# Shaping a minibinder around a target leucine

One leucine stands out at this site on the DUF86 domain-containing protein from Subtercola boreus: the starting minibinder, 92 residues long, surrounds it with side chains and hydrogen-bonds to its backbone.

Target sequence: MCSTPRDCAVNPEAREAERWERVDRTLEEVLDRLTQLEALGVRGRAQFDDESTLISLAAHSLLIQVGEAAKDLPEAFRSQHGQVSWKSLIGIRDRAAHLYNLIDWDVIFTTIVRDIPRDRAAVETIVRERGARPGI

Starting binder: EIYEEEIDLREIYDEETLQNFKKFFESLPSELLEKVKERNGIEMKLEGDKLFIISEDKEIAKKFVKKNRKALKLISFLFVSPEERRRLRRSQ

Backbone model:
């Protein structure tokens, strides 16, 4: 740790590395949540019924979590990686929050199978490319 | 009249999976659980290693216990560690 504020201010490499570490942690969270959602969707619509509420609760919670994580990424980063549908992921979170009042399991399932797999693949590629960079 | 049905999570999950499920369940917003109560007539509570399903209707409590016991088995893959999930990445 810097012993004075001046030491932190004159070390731009450490400051930049800290910023990218936060971005990479957030990206890992996004990828993890998208992976869980995609796996849930692959198990099919029959798993989403009113009497087995834990499955739908898990999906609902994951949709909110992925949207929050996506929103936490810097806007400049999201703009540089337009291959991910960031606005759609953040918008899914807003729809999921509204669905608290309705609990529409058909809408939740459709969101998962229609929207999630492409973005999961795109985020995974970004994570791999960032992890493959030599010696930073 | 209040009917309680319980699921002993130790009968379904090993210790690591159980702890991860408990973290998941404890993270659920109370508002979401309240909507389940309004829509389905059940309360869900986690106490110790047991999940309780509580209702004023006996048949509703029995139905939800039966279905959610099956659901717990089906969603166990969500509660593996992040390290294990990365290891299980696509073989594509």
């Amino acid at each position: 740790m810097c012993s004075t504020p001046r030491d932190c201010a004159v070390n731009p490499e450490a400051r930049e590395a800290e910023r990218w570490e936060r971005v990479d942690r957030t990206l890992e969270e996004v990828l993890d949540r998208l992976t869980q959602l995609e796996a849930l969707g692959v198990r099919g619509r029959a798993q989403f019924d009113d009497e087995s509420t834990l499955i739908s609760l898990a999906a609902h919670s994951l949709l909110i979590q992925v949207g929050e994580a996506a929103k936490d990424l810097p806007e400049a980063f999201r703009s540089q990686h337009g291959q991910v549908s960031w606005k759609s992921l953040i918008g899914i979170r807003d729809r999921a929050a509204h669905l608290y009042n309705l609990i529409d399991w058909d809408v939740i399932f459709t969101t998962i199978v229609r929207d999630i797999p492409r973005d999961r693949a795109a985020v995974e590629t970004i994570v791999r490319e960032r992890g493959a960079r030599p010696g930073i | 009249e209040i009917y309680e049905e319980e699921i002993d999570l130790r009968e379904i999950y090993d210790e690591e999976t159980l702890q991860n499920f408990k973290k998941f369940f404890e993270s659920l917003p109370s508002e979401l659980l309240e909507k389940v109560k309004e829509r389905n007539g059940i309360e869900m509570k986690l106490e110790g290693d047991k999940l309780f399903i509580i209702s004023e209707d006996k048949e509703i409590a029995k139905k939800f216990v039966k279905k959610n016991r099956k659901a717990l088995k089906l969603i166990s893959f969500l509660f593996v560690s992040p390290e294990e999930r990365r290891r299980l990445r696509r073989s594509q």

That leucine is target L54. The site extends to target Y100 and I103, and to the target helix carrying D32, Q36 and R43. Residues below belong to the binder unless marked as the target's, and each variant is compared with the parent sequence, the best design so far. All structures and binding effects here are computed, not measured.

## F to M at position 24, F to Y at position 77

What happens when one interface ring is removed and another gains a hydroxyl?

Result: The variant is disfavored by the calculation. F24 rests on target L57 and A58, whereas M24 meets A58 and S61. Y77 gains a hydrogen bond to target R43 but leaves target L40. Poorer nonpolar packing may outweigh the new bond, though neither mutation is isolated.

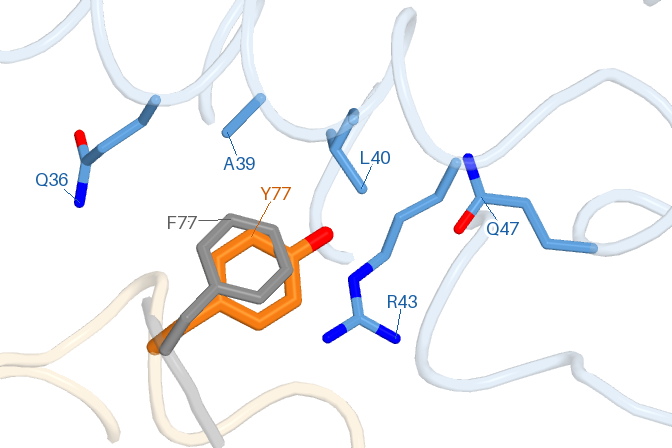
F to Y at position 77, old side chain gray and new orange, with target A39, L40 and R43 in blue. Each close-up shows one of several predicted models, with close polar atoms joined by dashes; the discussion ignores those that don't recur across predictions.

## L to V at position 78, R to Y at position 85

How do a shorter side chain and an uncharged ring fare beside target Q36?

Result: The calculation disfavors them. L78 lies against target Q36 and bonds to it through the binder backbone; V78 touches target L62 instead. Y85 covers target D32, T35 and Q36, while the salt bridge to D32 passes from R85 to R86. The changed fit at position 78 may be the cost.

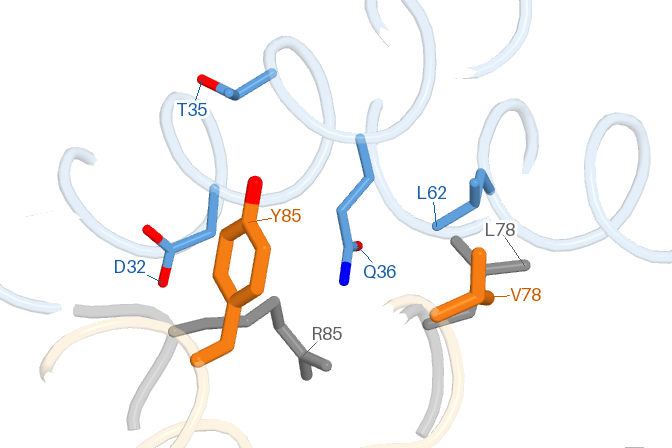
R to Y at position 85 and L to V at position 78 near target D32, Q36 and L62, with the old binder overlaid on the new pose.

## R to E at position 39, K to L at position 63

How much do these two positive side chains contribute?

Result: The prediction is about unchanged, so the parent sequence stays. R39's hydrogen bond to the target I103 backbone disappears, as does K63's salt bridge with target E51. Neither seems essential here, perhaps because water competes for such polar groups.

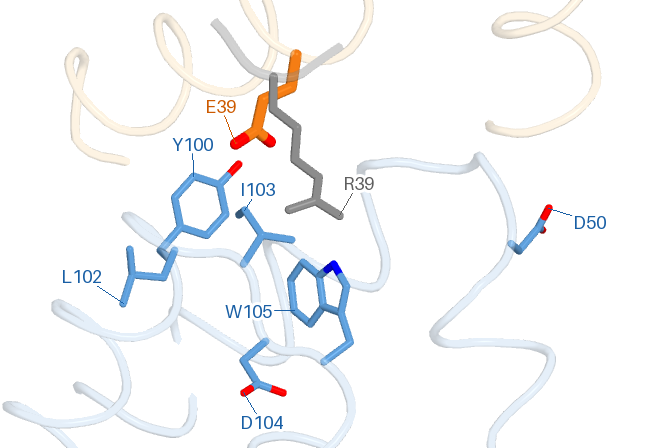
R to E at position 39, near target D50 and I103.

## K to M at position 35, A to T at position 71

What if one position loses its charge and another gains a hydroxyl?

Result: The calculation has no clear preference, and neither mutation is kept. Of K35's target neighbors, N101 and I103, M35 retains only I103. T71 sits on target I55 as alanine does, suggesting room for a little more bulk.

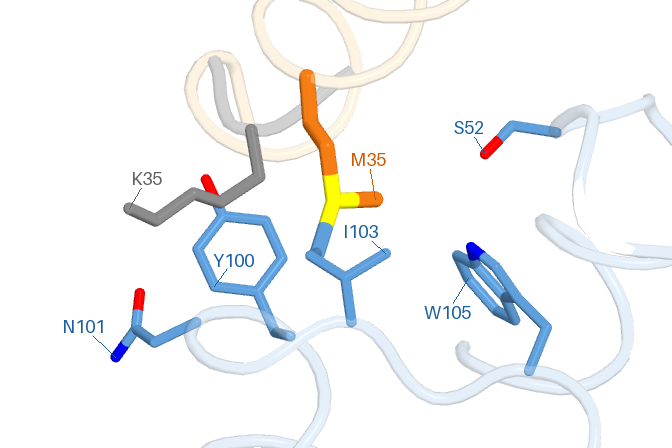
K to M at position 35, near target N101 and I103.

## R to Q at position 39, L to F at position 78

How does the site respond to a neutral amide and a larger hydrophobic group?

Result: This pair is disfavored. Q39 only grazes target I103, losing arginine's hydrogen bond. F78 keeps target Q36 and reaches L40 and A58, but neighboring F77 loses target R43. The ring may displace nearby packing, so added contacts need not mean a better fit.

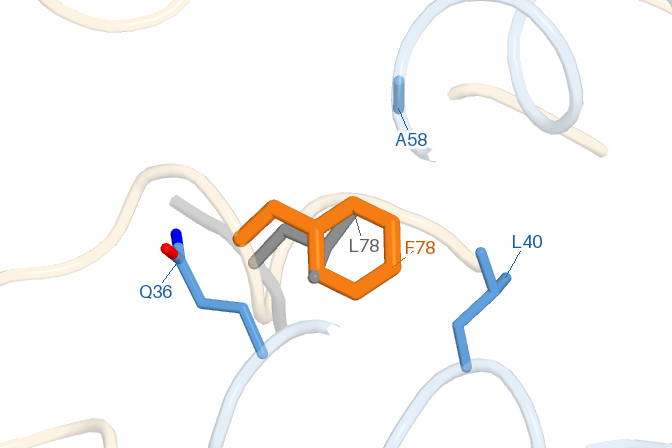
L to F at position 78, with target Q36, L40 and A58.

## L to N at position 28, K to H at position 63

What follows when a loop leucine turns polar and a lysine becomes histidine?

Result: The calculation favors the parent sequence. N28 still touches target L57, while H63 loses the salt bridge to target E51. Losing that bridge is tolerated in the leucine variant, so the likelier cost is a polar amide against a nonpolar target side chain.

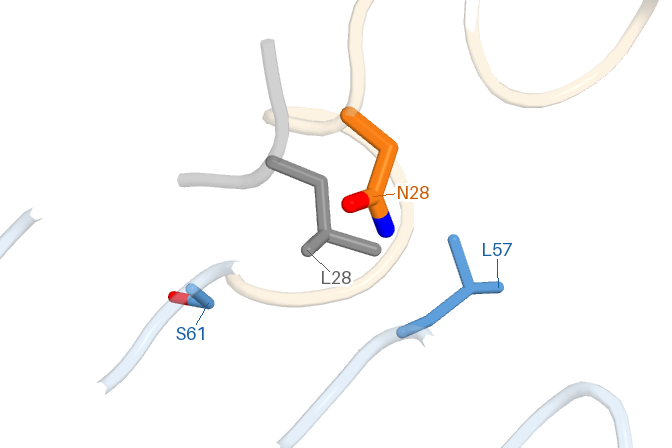
L to N at position 28, beside target L57 and S61.

## N to D at position 68, F to G at position 77

What do an acid and a glycine do in the binder's third helix?

Result: They are disfavored by the calculation. N68 hydrogen-bonds to the target L54 backbone; D68 bonds to target S52 instead. G77 gives up the ring's packing against target A39, L40 and R43, and glycine also tends to destabilize helices. Either mutation could be responsible.

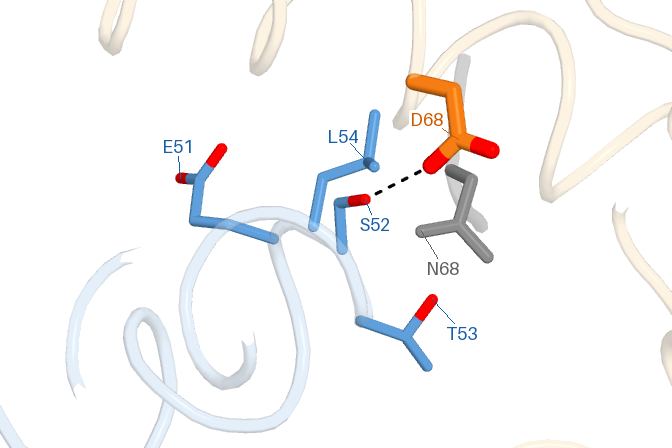
N to D at position 68, near target S52 and L54.

## F to Y at position 64, R to K at position 85

Does it matter if a ring gains a hydroxyl and a positive side chain shortens?

Result: The variant comes out about level and is not adopted. Y64 keeps its packing on target E51 and T53 and adds a hydrogen bond to E51. K85 loses target D32 and Q36 but stays near the like charge of target R33. Gain and loss may cancel, or both may be small.

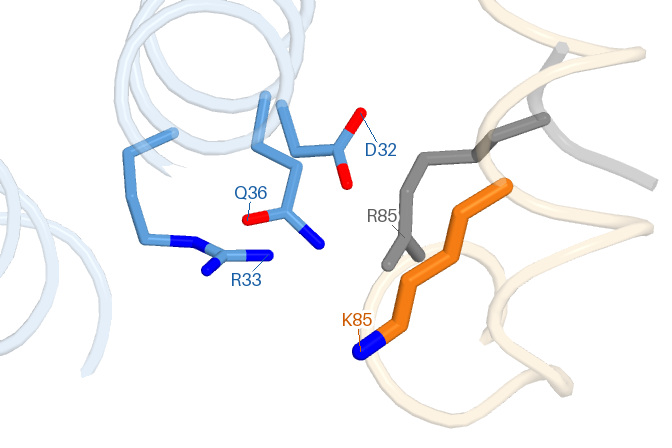
R to K at position 85, with target D32, R33 and Q36.

## N to H at position 40, N to Q at position 68

What changes when two asparagines give way to larger polar residues?

Result: The variant is favored by the calculation and becomes the parent sequence. N40 only brushes target T53, whereas H40 rests against target D50. Q68 hydrogen-bonds to the backbone of target E51 and T53 as well as L54. Its extra methylene plausibly brings the amide within reach of more backbone groups, though H40 may share the credit.

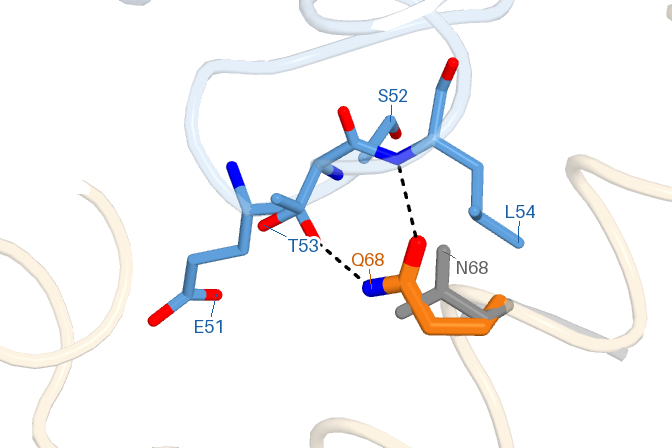
N to Q at position 68, along target E51, T53 and L54.

## L to I at position 51, I to Y at position 75

How do a shifted branch and a new aromatic ring compare with the parent sequence?

Result: They are neither favored nor disfavored, and are left behind. Position 51 hardly meets target L54 either way. Y75 keeps target I55 and trades L54 for L40, R43 and Q47. The broader footprint brings no clear gain in predicted binding.

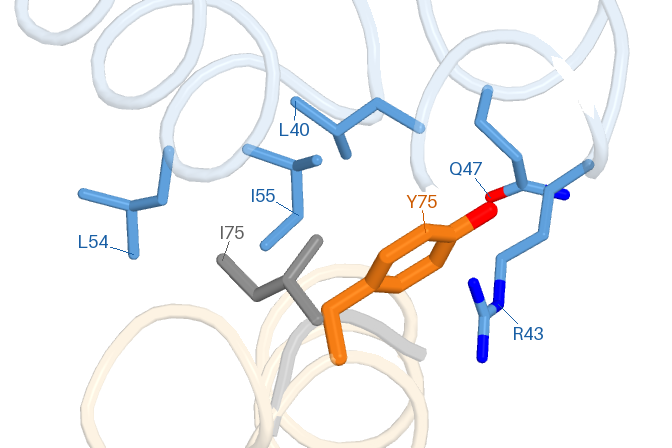
I to Y at position 75, among target L40, R43, Q47 and I55.

## Q to L at position 68, L to F at position 78

What if the third helix presents more hydrocarbon to the target?

Result: The calculation strongly disfavors this variant. L68 still touches target L54, but its side chain cannot hydrogen-bond, so glutamine's bonds to the target backbone vanish. F78 retains target Q36 while losing L40 and L62. Backbone groups left without partners probably explain much of the large drop, although the ring may contribute.

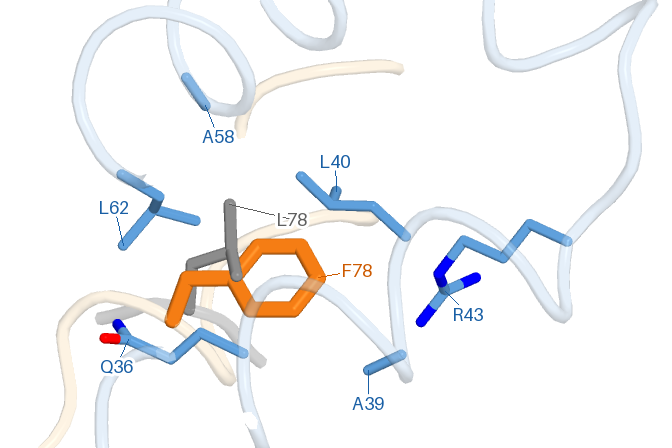
L to F at position 78, near target Q36, L40 and L62.

## K to Q at position 35, R to K at position 39

What comes of these two polar exchanges in the second helix?

Result: The outcome is roughly a tie, and the parent sequence stands. K35 touches target Y100, and Q35 adds target N101. K39 preserves arginine's salt bridge with target D50 but leaves target I103, apparently an even trade overall.

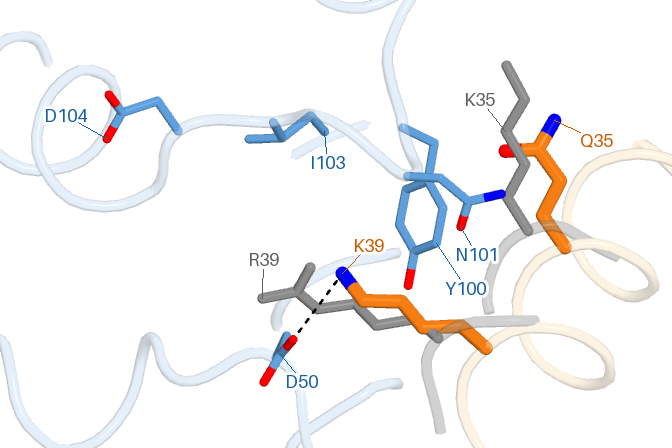
K to Q at position 35 and R to K at position 39, with target D50, Y100 and N101.

## K to Q at position 35, P to A at position 82

How does the same glutamine fare when paired with the loss of a proline?

Result: This combination is favored, and both mutations enter the parent sequence. Beyond lysine's simple packing, Q35 hydrogen-bonds to the backbone of target Y100 and N101. Nearby, L32 and V36 gain target Y100, and E38 bonds to target N101. P82 skims target D32, while A82 has no lasting contact. The second helix seems better seated, but alanine might also help by steadying the fourth.

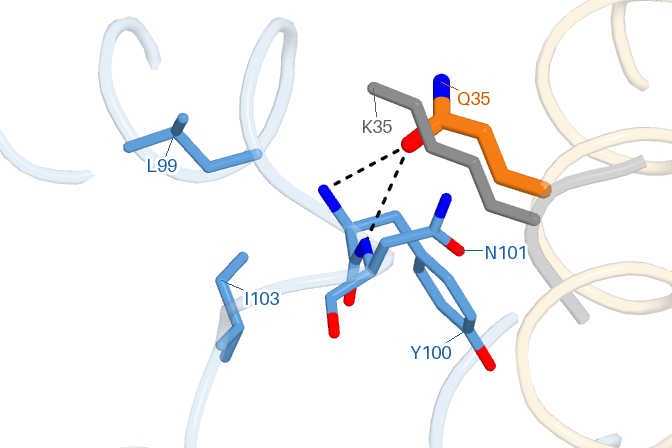
K to Q at position 35, beside target Y100 and N101.

## R to K at position 39, L to V at position 78

What do two conservative substitutions do in this new setting?

Result: Together they are disfavored. R39 now bridges to target D50 and hydrogen-bonds to the backbone of target Y100, N101 and I103; K39 scarcely reaches D50. V78 exchanges packing on target Q36 for a backbone hydrogen bond. Arginine, replaceable earlier, may matter once this network forms, but valine could also account for the drop.

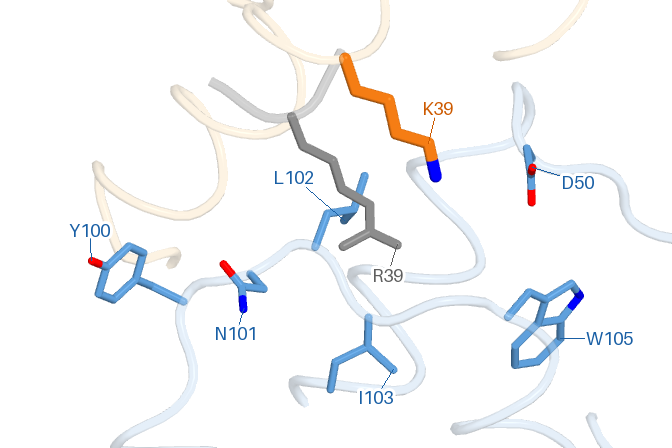
R to K at position 39, near target D50, Y100, N101 and I103.

## L to H at position 74, I to M at position 75

How does the patch around target I55 respond to these replacements?

Result: The calculation disfavors the change. L74 lies across target R43, G44, Q47 and I55, whereas H74 makes only glancing contact with R43. M75 keeps isoleucine's target partners, L54 and I55, so lost packing at position 74 is the likelier cause.

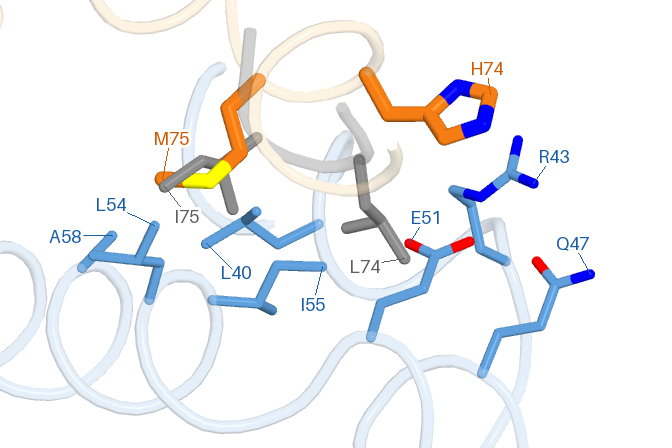
L to H at position 74 and I to M at position 75, with target R43, Q47, L54 and I55.

## Q to N at position 68, V to L at position 80

What happens when the amide shortens and a loop residue grows?

Result: The parent sequence is favored over this variant. N68 bonds to target T53 and the L54 backbone, but lacks glutamine's bonds to the E51 and T53 backbone. Position 80 makes no consistent target contact either way, which points toward the amide's reach.

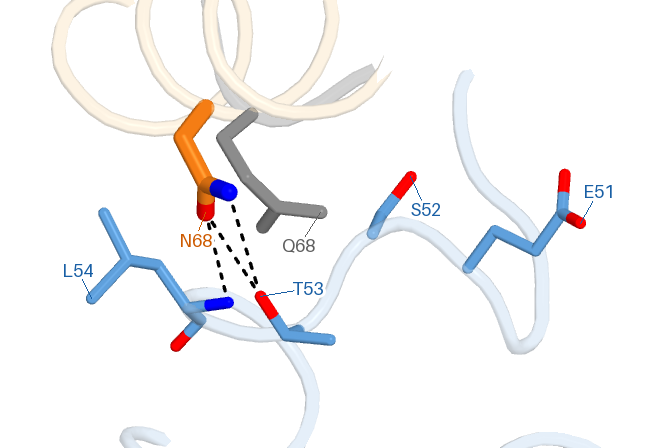
Q to N at position 68, along target E51, T53 and L54.

## K to E at position 70, L to V at position 78

How does this valine fare alongside a charge reversal?

Result: The pair is disfavored by the calculation. Neither K70 nor E70 steadily touches the target. V78 keeps target L62 and again swaps packing on target Q36 for a backbone hydrogen bond, while L74 loses target I55. Valine's shorter reach and poorer helix propensity are plausible causes, though a charge effect remains possible.

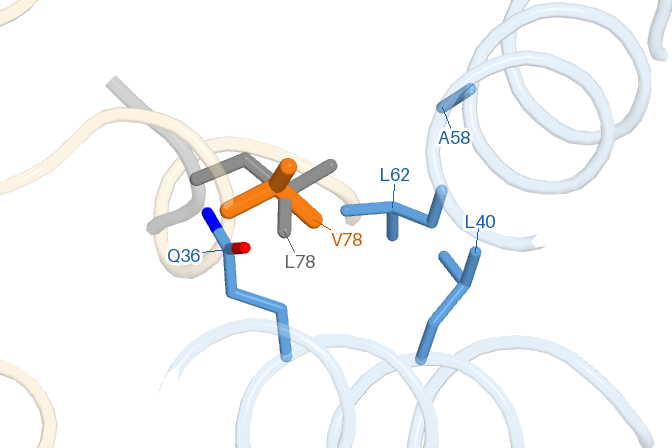
L to V at position 78, near target Q36 and L62.

## What this target wants from a binder

The best design, favored over the start, carries K to Q at position 35, N to H at position 40, N to Q at position 68 and P to A at position 82.

Final binder: EIYEEEIDLREIYDEETLQNFKKFFESLPSELLEQVKERHGIEMKLEGDKLFIISEDKEIAKKFVKKQRKALKLISFLFVSAEERRRLRRSQ

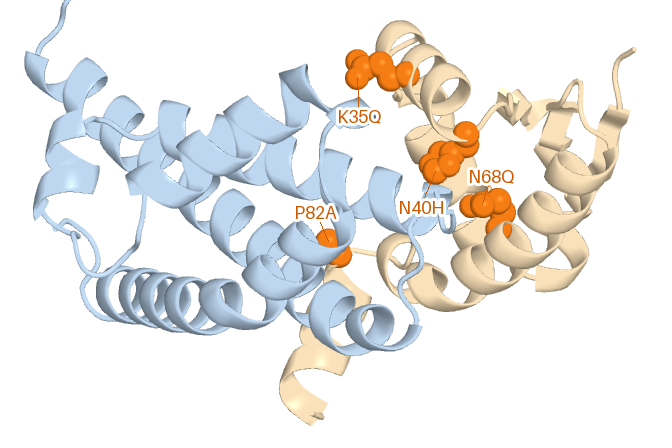
The final complex, with the target pale blue, the binder pale orange and the mutated side chains as orange spheres.

The predictions favor nonpolar packing combined with polar side chains that reach the target's backbone. The clearest case is glutamine at position 68, bonding along target E51, T53 and L54; variants with a shorter amide, an acid or leucine fare worse. Q35 and R39 do similar work around target Y100 and N101, while H40 meets target D50.

Around these bonds, the favored design keeps hydrophobic F24, F25 and L32 against target L54, L57 and A58, and L74 and I75 against target I55. F77 and L78 cover the helix bearing target Q36, and every variant with valine or phenylalanine at position 78 is disfavored. The predictions also discourage variants with asparagine at position 28, histidine at 74, or glycine or tyrosine at 77, whereas the salt bridges from positions 63 and 85 appear negotiable. Because the mutations come in pairs, each single-position preference remains an inference.